Client: The target is a cystatin domain-containing protein from Mortierellaceae: MSSPGGIGKPKPIDKNHPLTKSDPDLKRILHQLSSQIQSAYIRAASIADSSPTFTPVSYATQVVAGTNYYVKLRVTQHGWNGQNCGGGKHDGKEYCHIKIFYQPWTNTTELTGISVRKTKNDPFEYDMPAP

The starting antibody Fv, with heavy (HC) and light (LC) chains each numbered sequentially, is: VH: QVQLVQSGAEVKKPGSSVKVSCKASGYSFSLSSASWVRQAPGQGLEYLGIINILSGYLNYNEKFKGRVTITADKSTSTAYMELSSLRSEDTAVYYCARQELILSPRSEDKMVWGQGTMVTVSS VL: DVVMTQSPLSLPVTLGQPASISCRSSQSLVDNRGDSQLYWFQQRPGQSPRRLIYKASIRDSGVPDRFSGSGSGTDFTLKISRVEAEDVGVYYCMQVLQPPLTFGQGTKLEIK

Predicted structure:
Amino acid sequence: MSSPGGIGKPKPIDKNHPLTKSDPDLKRILHQLSSQIQSAYIRAASIADSSPTFTPVSYATQVVAGTNYYVKLRVTQHGWNGQNCGGGKHDGKEYCHIKIFYQPWTNTTELTGISVRKTKNDPFEYDMPAP
Amino acid sequence: QVQLVQSGAEVKKPGSSVKVSCKASGYSFSLSSASWVRQAPGQGLEYLGIINILSGYLNYNEKFKGRVTITADKSTSTAYMELSSLRSEDTAVYYCARQELILSPRSEDKMVWGQGTMVTVSS
Amino acid sequence: DVVMTQSPLSLPVTLGQPASISCRSSQSLVDNRGDSQLYWFQQRPGQSPRRLIYKASIRDSGVPDRFSGSGSGTDFTLKISRVEAEDVGVYYCMQVLQPPLTFGQGTKLEIK
Repeated sequence: MSSPGGIGKPKPIDKNHPLTKSDPDLKRILHQLSSQIQSAYIRAASIADSSPTFTPVSYATQVVAGTNYYVKLRVTQHGWNGQNCGGGKHDGKEYCHIKIFYQPWTNTTELTGISVRKTKNDPFEYDMPAP
Repeated sequence: QVQLVQSGAEVKKPGSSVKVSCKASGYSFSLSSASWVRQAPGQGLEYLGIINILSGYLNYNEKFKGRVTITADKSTSTAYMELSSLRSEDTAVYYCARQELILSPRSEDKMVWGQGTMVTVSS
Repeated sequence: DVVMTQSPLSLPVTLGQPASISCRSSQSLVDNRGDSQLYWFQQRPGQSPRRLIYKASIRDSGVPDRFSGSGSGTDFTLKISRVEAEDVGVYYCMQVLQPPLTFGQGTKLEIK
């Protein structure tokens, strides 16, 4: 096979487009990687004393030898008392992007990138910093 | 310790089918992939196909033109390979191999092979 | 399909001496992570194959450090720094970049 394709059109993830229907593999993958995503975000965002949680809001795929998933996550930061804290520039919400390599024939599922301090409308990037 | 134990040797007539089993002992069967490889006497290794147990992903070597069917039974931790319309050139040792889920570049990649199942096809 | 070509197909080696086995793929095995998706296997007489190396250069757990893999892209080498009697067998490379997964023809290593 030759070079990989481009990043596909982003698909929304919401009540009308749940991952259970659009990409059940990605739903499972996000669950499997949840603590790794949290640790990577904490390191990349240089935060302390927080328990961030993440809501997937859109994703795109890229055909490689396998699949690259690019996922936009809305970040909910929880303060000391469990209250939601934080926000982004344009809609008051913070986002990050993650990149995941998935290759079922080698049973590989790997968080390969994370980019923090994103806004709702930032496009996916081919190169993200390593987690 | 993961072990793969395959079903015993079989002697088959041309035109029949054989179903080889591969039972895993270990807690990670549902998080693994199972591949099937054969080796004719005095020959090299040849890929038949693979199933990812967790995702259900299947791929078959097109050389076999749909004669291979690979399945898994999670309740018994057993993968199966069935080869139909047997011919004398299908005489081979059939191996299963298993690879566990890799979630990190630093995770140990582990691959385990079964002992092999001799299938002899003779008239 | 990705064609894997090994050389030599027969490799007689003096005990204690180094051995080198070449494997060439018909296309690059480098994935988007920059890893070369190539495995090396050893099959001792009468035994099942055993993987020695994955990602072209990483040894499996329990594989002696006298075995090493190198190369990237289309050209790969398995080296044994000091051949021991237990190393007799057939060695195979296998690409796992894309299905169908394919093996080289094998290299039979013998003590001369």

Consultant: However plausible, the structures and binding effects here are computed, not measured.

Client: What does the first step, HC L31Y+L54Q, do?

Consultant: HC L31 hydrogen-bonds to target N107 through its backbone, and HC L54 rests against target R28. Predicted affinity rises, so this pair becomes the baseline. HC Y31 keeps the backbone bond, while HC Q54 stays against target R28 and adds a hydrogen bond to target Q32. An amide plausibly suits that polar helix surface, but neither swap can be credited alone.

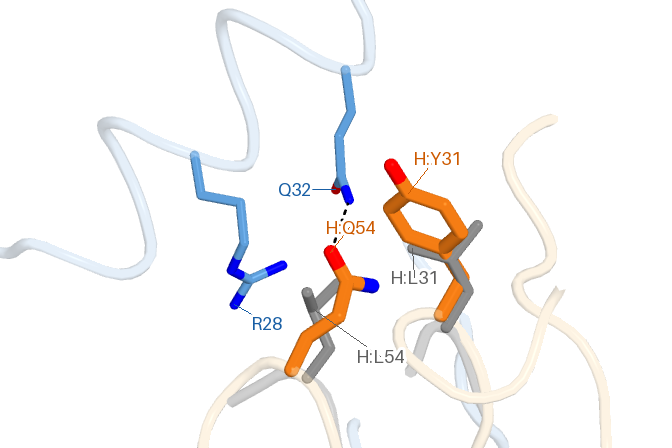
HC L31Y+L54Q is shown with target R28 and Q32, with old side chains gray, new ones orange and target residues blue. Each close-up shows one of several predicted models, with close polar atoms joined by dashes; the text follows the consensus of the predictions, so the two can differ.

Client: How about HC S55E+L101N?

Consultant: HC S55 hydrogen-bonds to target Y102, and HC L101 lies against target N107. The calculation strongly disfavors the pair, and the baseline stays. The variant cannot be placed reliably, so its contacts are unknown. Glutamate may be too long for the serine's site, or asparagine may poorly replace leucine's nonpolar surface.

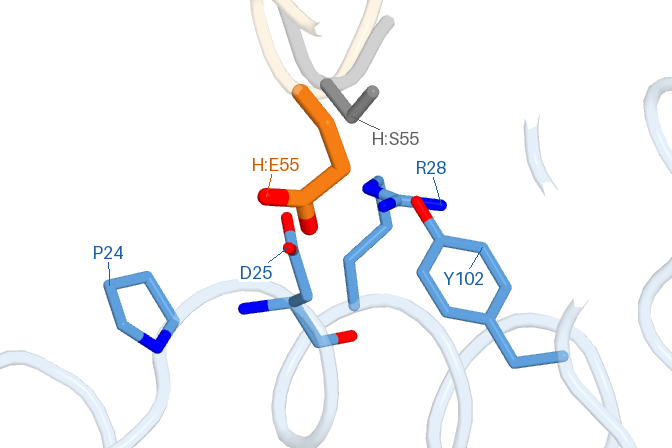
HC S55E is overlaid on the earlier pose, with target P24, D25, R28 and Y102.

Client: What happens with HC Y57R + LC L97I?

Consultant: HC Y57 sits against target P104 and W105. LC L97 touches target A65, and its backbone bonds to target W105. Predicted affinity falls sharply, so neither swap is kept. No trustworthy binding arrangement emerges. Trading an aromatic ring for a flexible, charged chain could cost packing against proline and tryptophan, though isoleucine's branching might also disturb the LC loop.

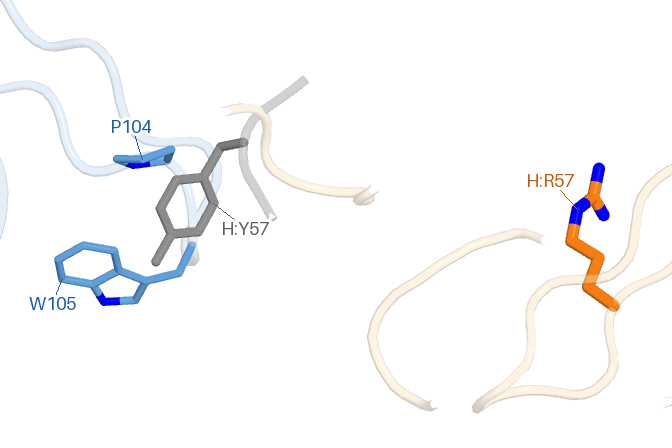
HC Y57R is superimposed on the earlier pose beside target P104 and W105.

Client: And LC N32S on its own?

Consultant: LC N32, in CDR-L1, contacts target V64 and F101 and hydrogen-bonds to target N68. The modelled interface improves, and the swap joins the baseline. Serine keeps the V64 contact and N68 bond. LC D31 now meets target F101, and the LC L97 backbone gains a bond to target Q103. A smaller polar side chain probably lets the neighboring loops settle closer.

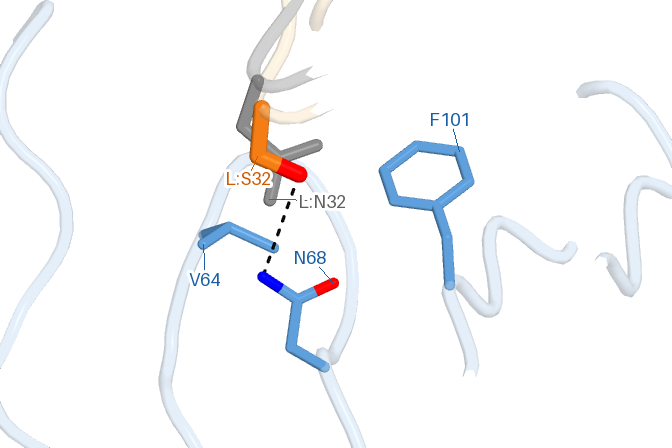
LC N32S appears with target V64, N68 and F101.

Client: What does HC Q99H do in CDR-H3?

Consultant: HC Q99 leans on target T106 and bonds to target N107 through its backbone. Predicted affinity is essentially unchanged, so glutamine stays. Histidine preserves both contacts, although hydrogen bonds elsewhere drop out, including that from LC L97 to target W105. The position seems able to accommodate another polar residue of similar size.

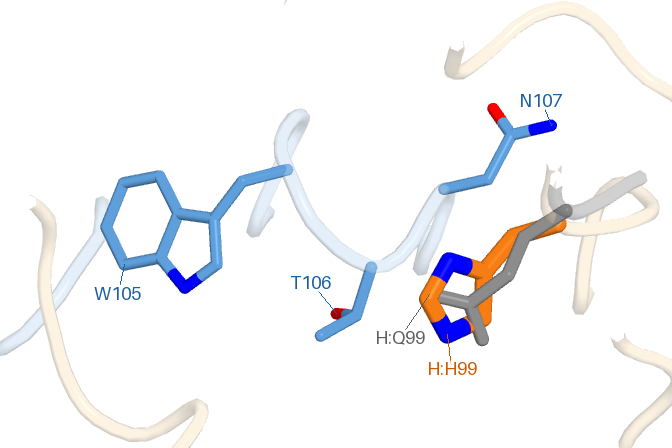
HC Q99H is drawn with target W105, T106 and N107.

Client: How does HC L101T+P105N compare?

Consultant: HC L101 contacts target N107, and HC P105 rests on target E110. This step is expected to hurt and is set aside. HC T101 hydrogen-bonds to target N107, but the HC E100 backbone loses its own bond there, and HC N105 makes no lasting contact. The new polar bond may not repay the packing and backbone bonding given up.

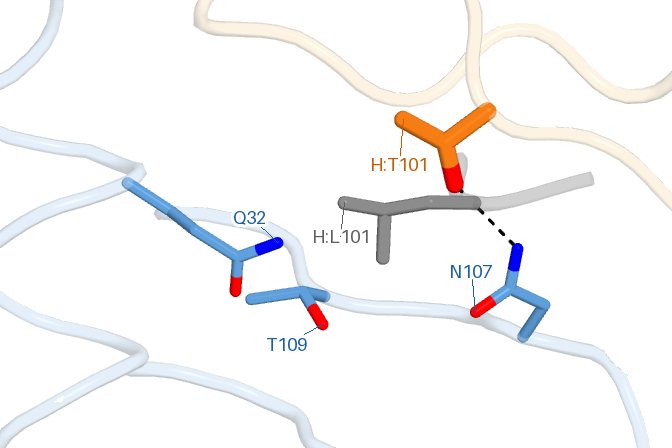
HC L101T is shown among target Q32, N107 and T109.

Client: What about HC A34I+P105K?

Consultant: HC A34, in CDR-H1, has no stable target contact, while HC P105 touches target E110. The calculation favors the pair, and both enter the baseline. HC I34 also lacks a stable contact, and HC K105 only grazes target E110, so the contacts do not explain the gain. Attraction between opposite charges or better packing within the antibody is possible.

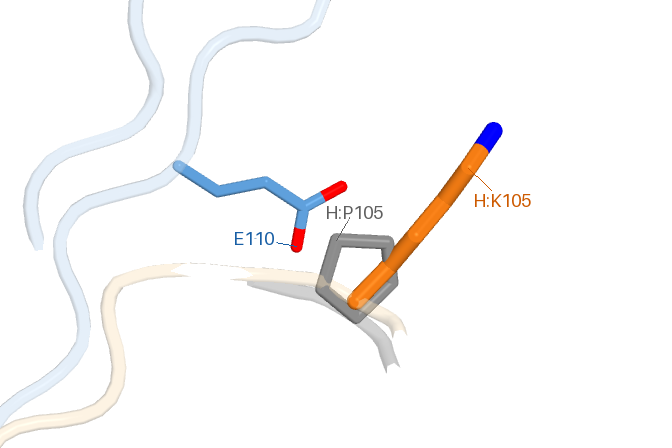
HC P105K is pictured with target E110.

Client: What if leucine returns, in HC Q54L+R106S?

Consultant: HC Q54 lies against target R28 and bonds to target Q32, while HC R106 has no persistent target partner. The modelled interface fares about the same, and the baseline is retained. Leucine keeps the R28 contact without the Q32 bond, serine remains unengaged, and HC L103 loses its backbone bond to target Q36. The Q32 bond therefore looks dispensable, unless the other swap compensates.

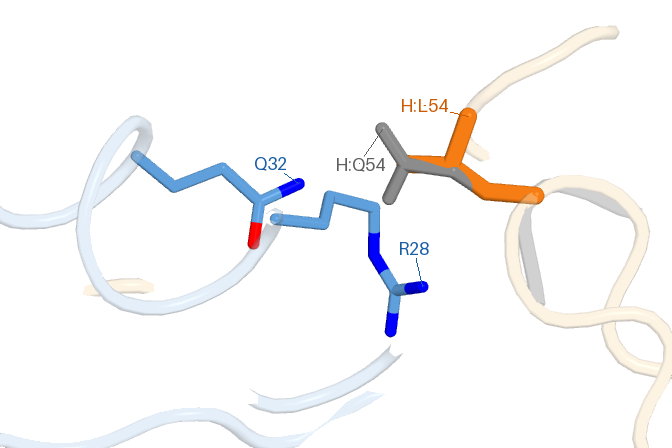
HC Q54L appears beside target R28 and Q32.

Client: Where does HC I102Y + LC V96Q land?

Consultant: HC I102 pairs backbone to backbone with target N107 and T109. LC V96 touches target T106, and its backbone bonds to target W105. Predicted affinity falls, so the baseline holds. Those contacts survive, and the tyrosine adds packing against target T108. However, the bonds from HC L103 to target Q36 and LC Q37 to target Q103 disappear, suggesting that the added bulk shifts neighboring residues.

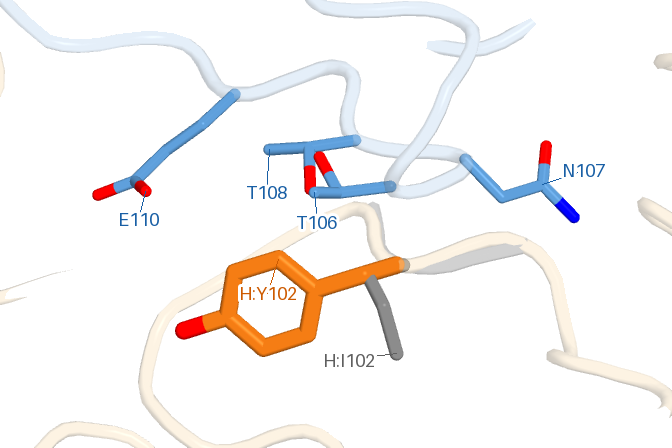
HC I102Y is drawn alongside target T106, N107, T108 and E110.

Client: What is the effect of LC S32G?

Consultant: LC S32 touches target V64 and hydrogen-bonds to target N68. The modelled interface deteriorates, and serine stays. Glycine only brushes target V64, N68 and F101. Elsewhere, HC Q54 gains a bond to target R28, while HC L103 loses its bond to target Q36. Serine apparently strikes a balance, being more compact than asparagine while offering a hydroxyl that glycine lacks.

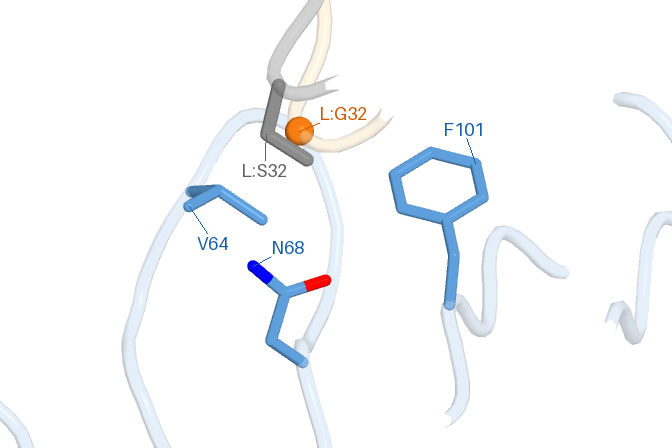
LC S32G is shown with target V64, N68 and F101.

Client: How does HC Y57I+L101N fare?

Consultant: HC Y57 covers target P104 and W105, and HC L101 meets target N107. The pair is expected to hurt badly and is dropped. Isoleucine reaches P104 but no longer W105, and asparagine just skims target Q32 and N107. The bond to target Q36 also goes. Lost packing is the likely cause, consistent with the earlier swaps at both positions, though neither position is changed alone.

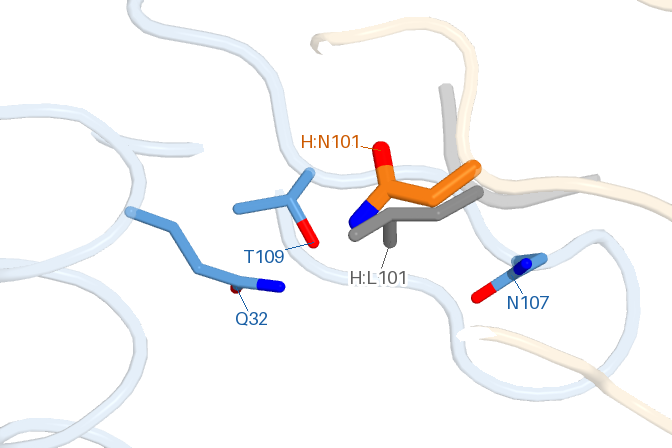
HC L101N is pictured with target Q32, N107 and T109.

Client: And LC D31F+P99A?

Consultant: LC D31 sits against target F101, and LC P99 against target W105. The calculation heavily disfavors this step, leaving the baseline in place. There is no dependable pose from which to read contacts. Phenylalanine might crowd target F101, while alanine could loosen CDR-L3 and remove support for the target's tryptophan.

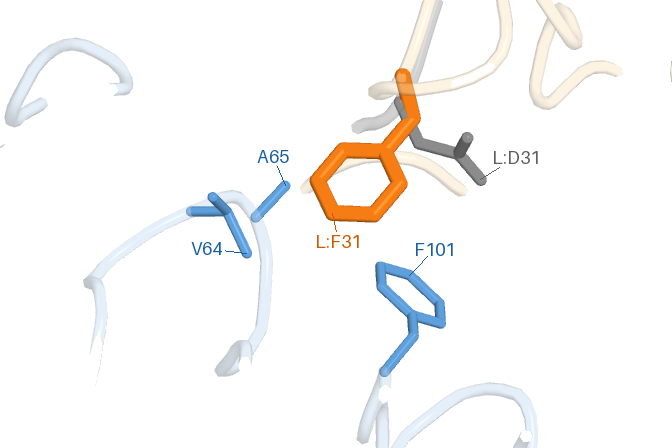
LC D31F is laid over the earlier pose, with target V64, A65 and F101.

Client: What comes of HC Q99I+E100L?

Consultant: Both original residues hydrogen-bond to target N107 through their backbones. Predicted affinity falls steeply, and neither swap carries forward. The antibody's placement becomes too uncertain to assign contacts. Side chains influence where a backbone lies, so these hydrophobic replacements may reshape CDR-H3 in a way that histidine at HC 99 does not.

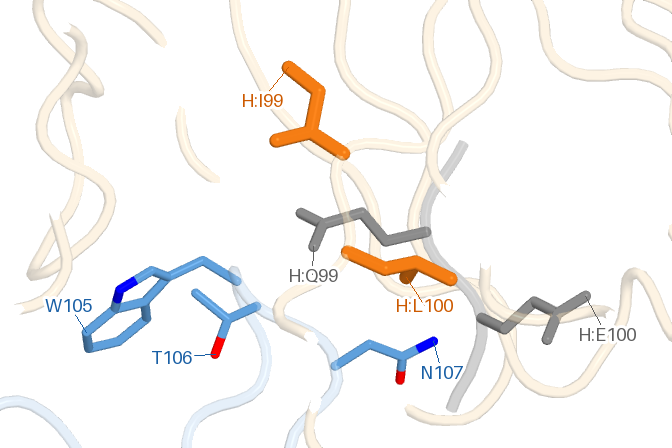
HC Q99I+E100L is overlaid on the earlier pose near target W105, T106 and N107.

Client: What about HC L103I + LC Q37Y?

Consultant: HC L103 nestles against target L33 and T109, with a backbone bond to target Q36. LC Q37 hydrogen-bonds to target Q103. The modelled interface deteriorates, so the pair is left out. Isoleucine contacts target Q32 and L33 but gives up T109 and the Q36 bond. Tyrosine rests on target A65 and Q103 without the hydrogen bond. Other packing against target P104, F101 and V64 is lost, hinting that the new shapes unsettle several loops.

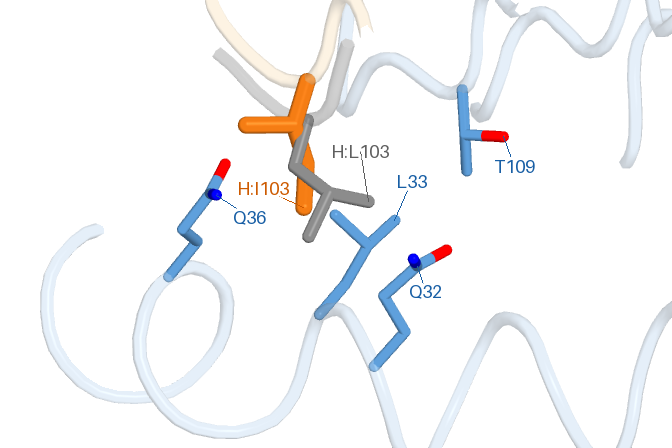
HC L103I appears with target Q32, L33, Q36 and T109.

Client: Which variant ranks highest overall?

Consultant: The baseline carrying HC L31Y+A34I+L54Q+P105K and LC N32S, whose predicted binding is far better than the start's: VH: QVQLVQSGAEVKKPGSSVKVSCKASGYSFSYSSISWVRQAPGQGLEYLGIINIQSGYLNYNEKFKGRVTITADKSTSTAYMELSSLRSEDTAVYYCARQELILSKRSEDKMVWGQGTMVTVSS VL: DVVMTQSPLSLPVTLGQPASISCRSSQSLVDSRGDSQLYWFQQRPGQSPRRLIYKASIRDSGVPDRFSGSGSGTDFTLKISRVEAEDVGVYYCMQVLQPPLTFGQGTKLEIK

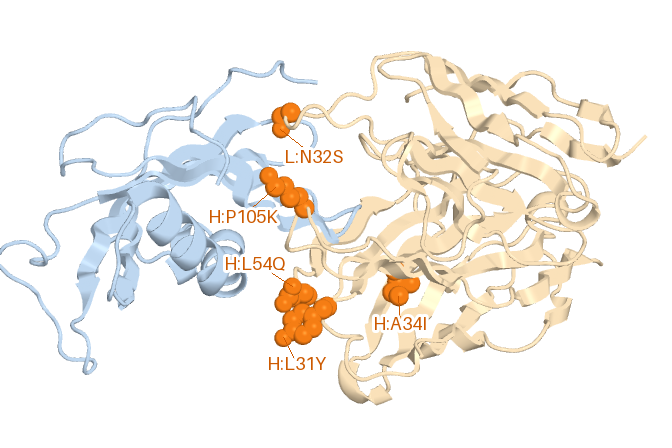
The whole final complex shows the target in pale blue and the binder in pale orange, with side chains that differ from the start as orange spheres.

Client: What does this target want from a binder?

Consultant: The predictions favor a close fit around target P104 through T109. Target W105 is met by aromatic HC Y57 and nonpolar HC I50 and LC P99. Target N107 takes hydrogen bonds from HC N52 and the backbones of HC 31, 99, 100 and 102. Leucines at HC 101 and 103 supply packing alongside them.

On the light chain, the calculation prefers small, polar serine at LC 32, the only gain traced to a single swap. The best design also keeps the LC Q37 amide bonded to target Q103 and positive LC R33 in a salt bridge with target E110. HC 54 appears to accept glutamine or leucine, and HC 99 glutamine or histidine.

The predictions argue against glycine at LC 32. Less certainly, because the swaps come in pairs, they discourage losing the rings at HC 57 or LC 99, shortening HC 101, making HC 99 and 100 hydrophobic, or adding bulk at HC 55 and 102 or LC 31, 37 and 96.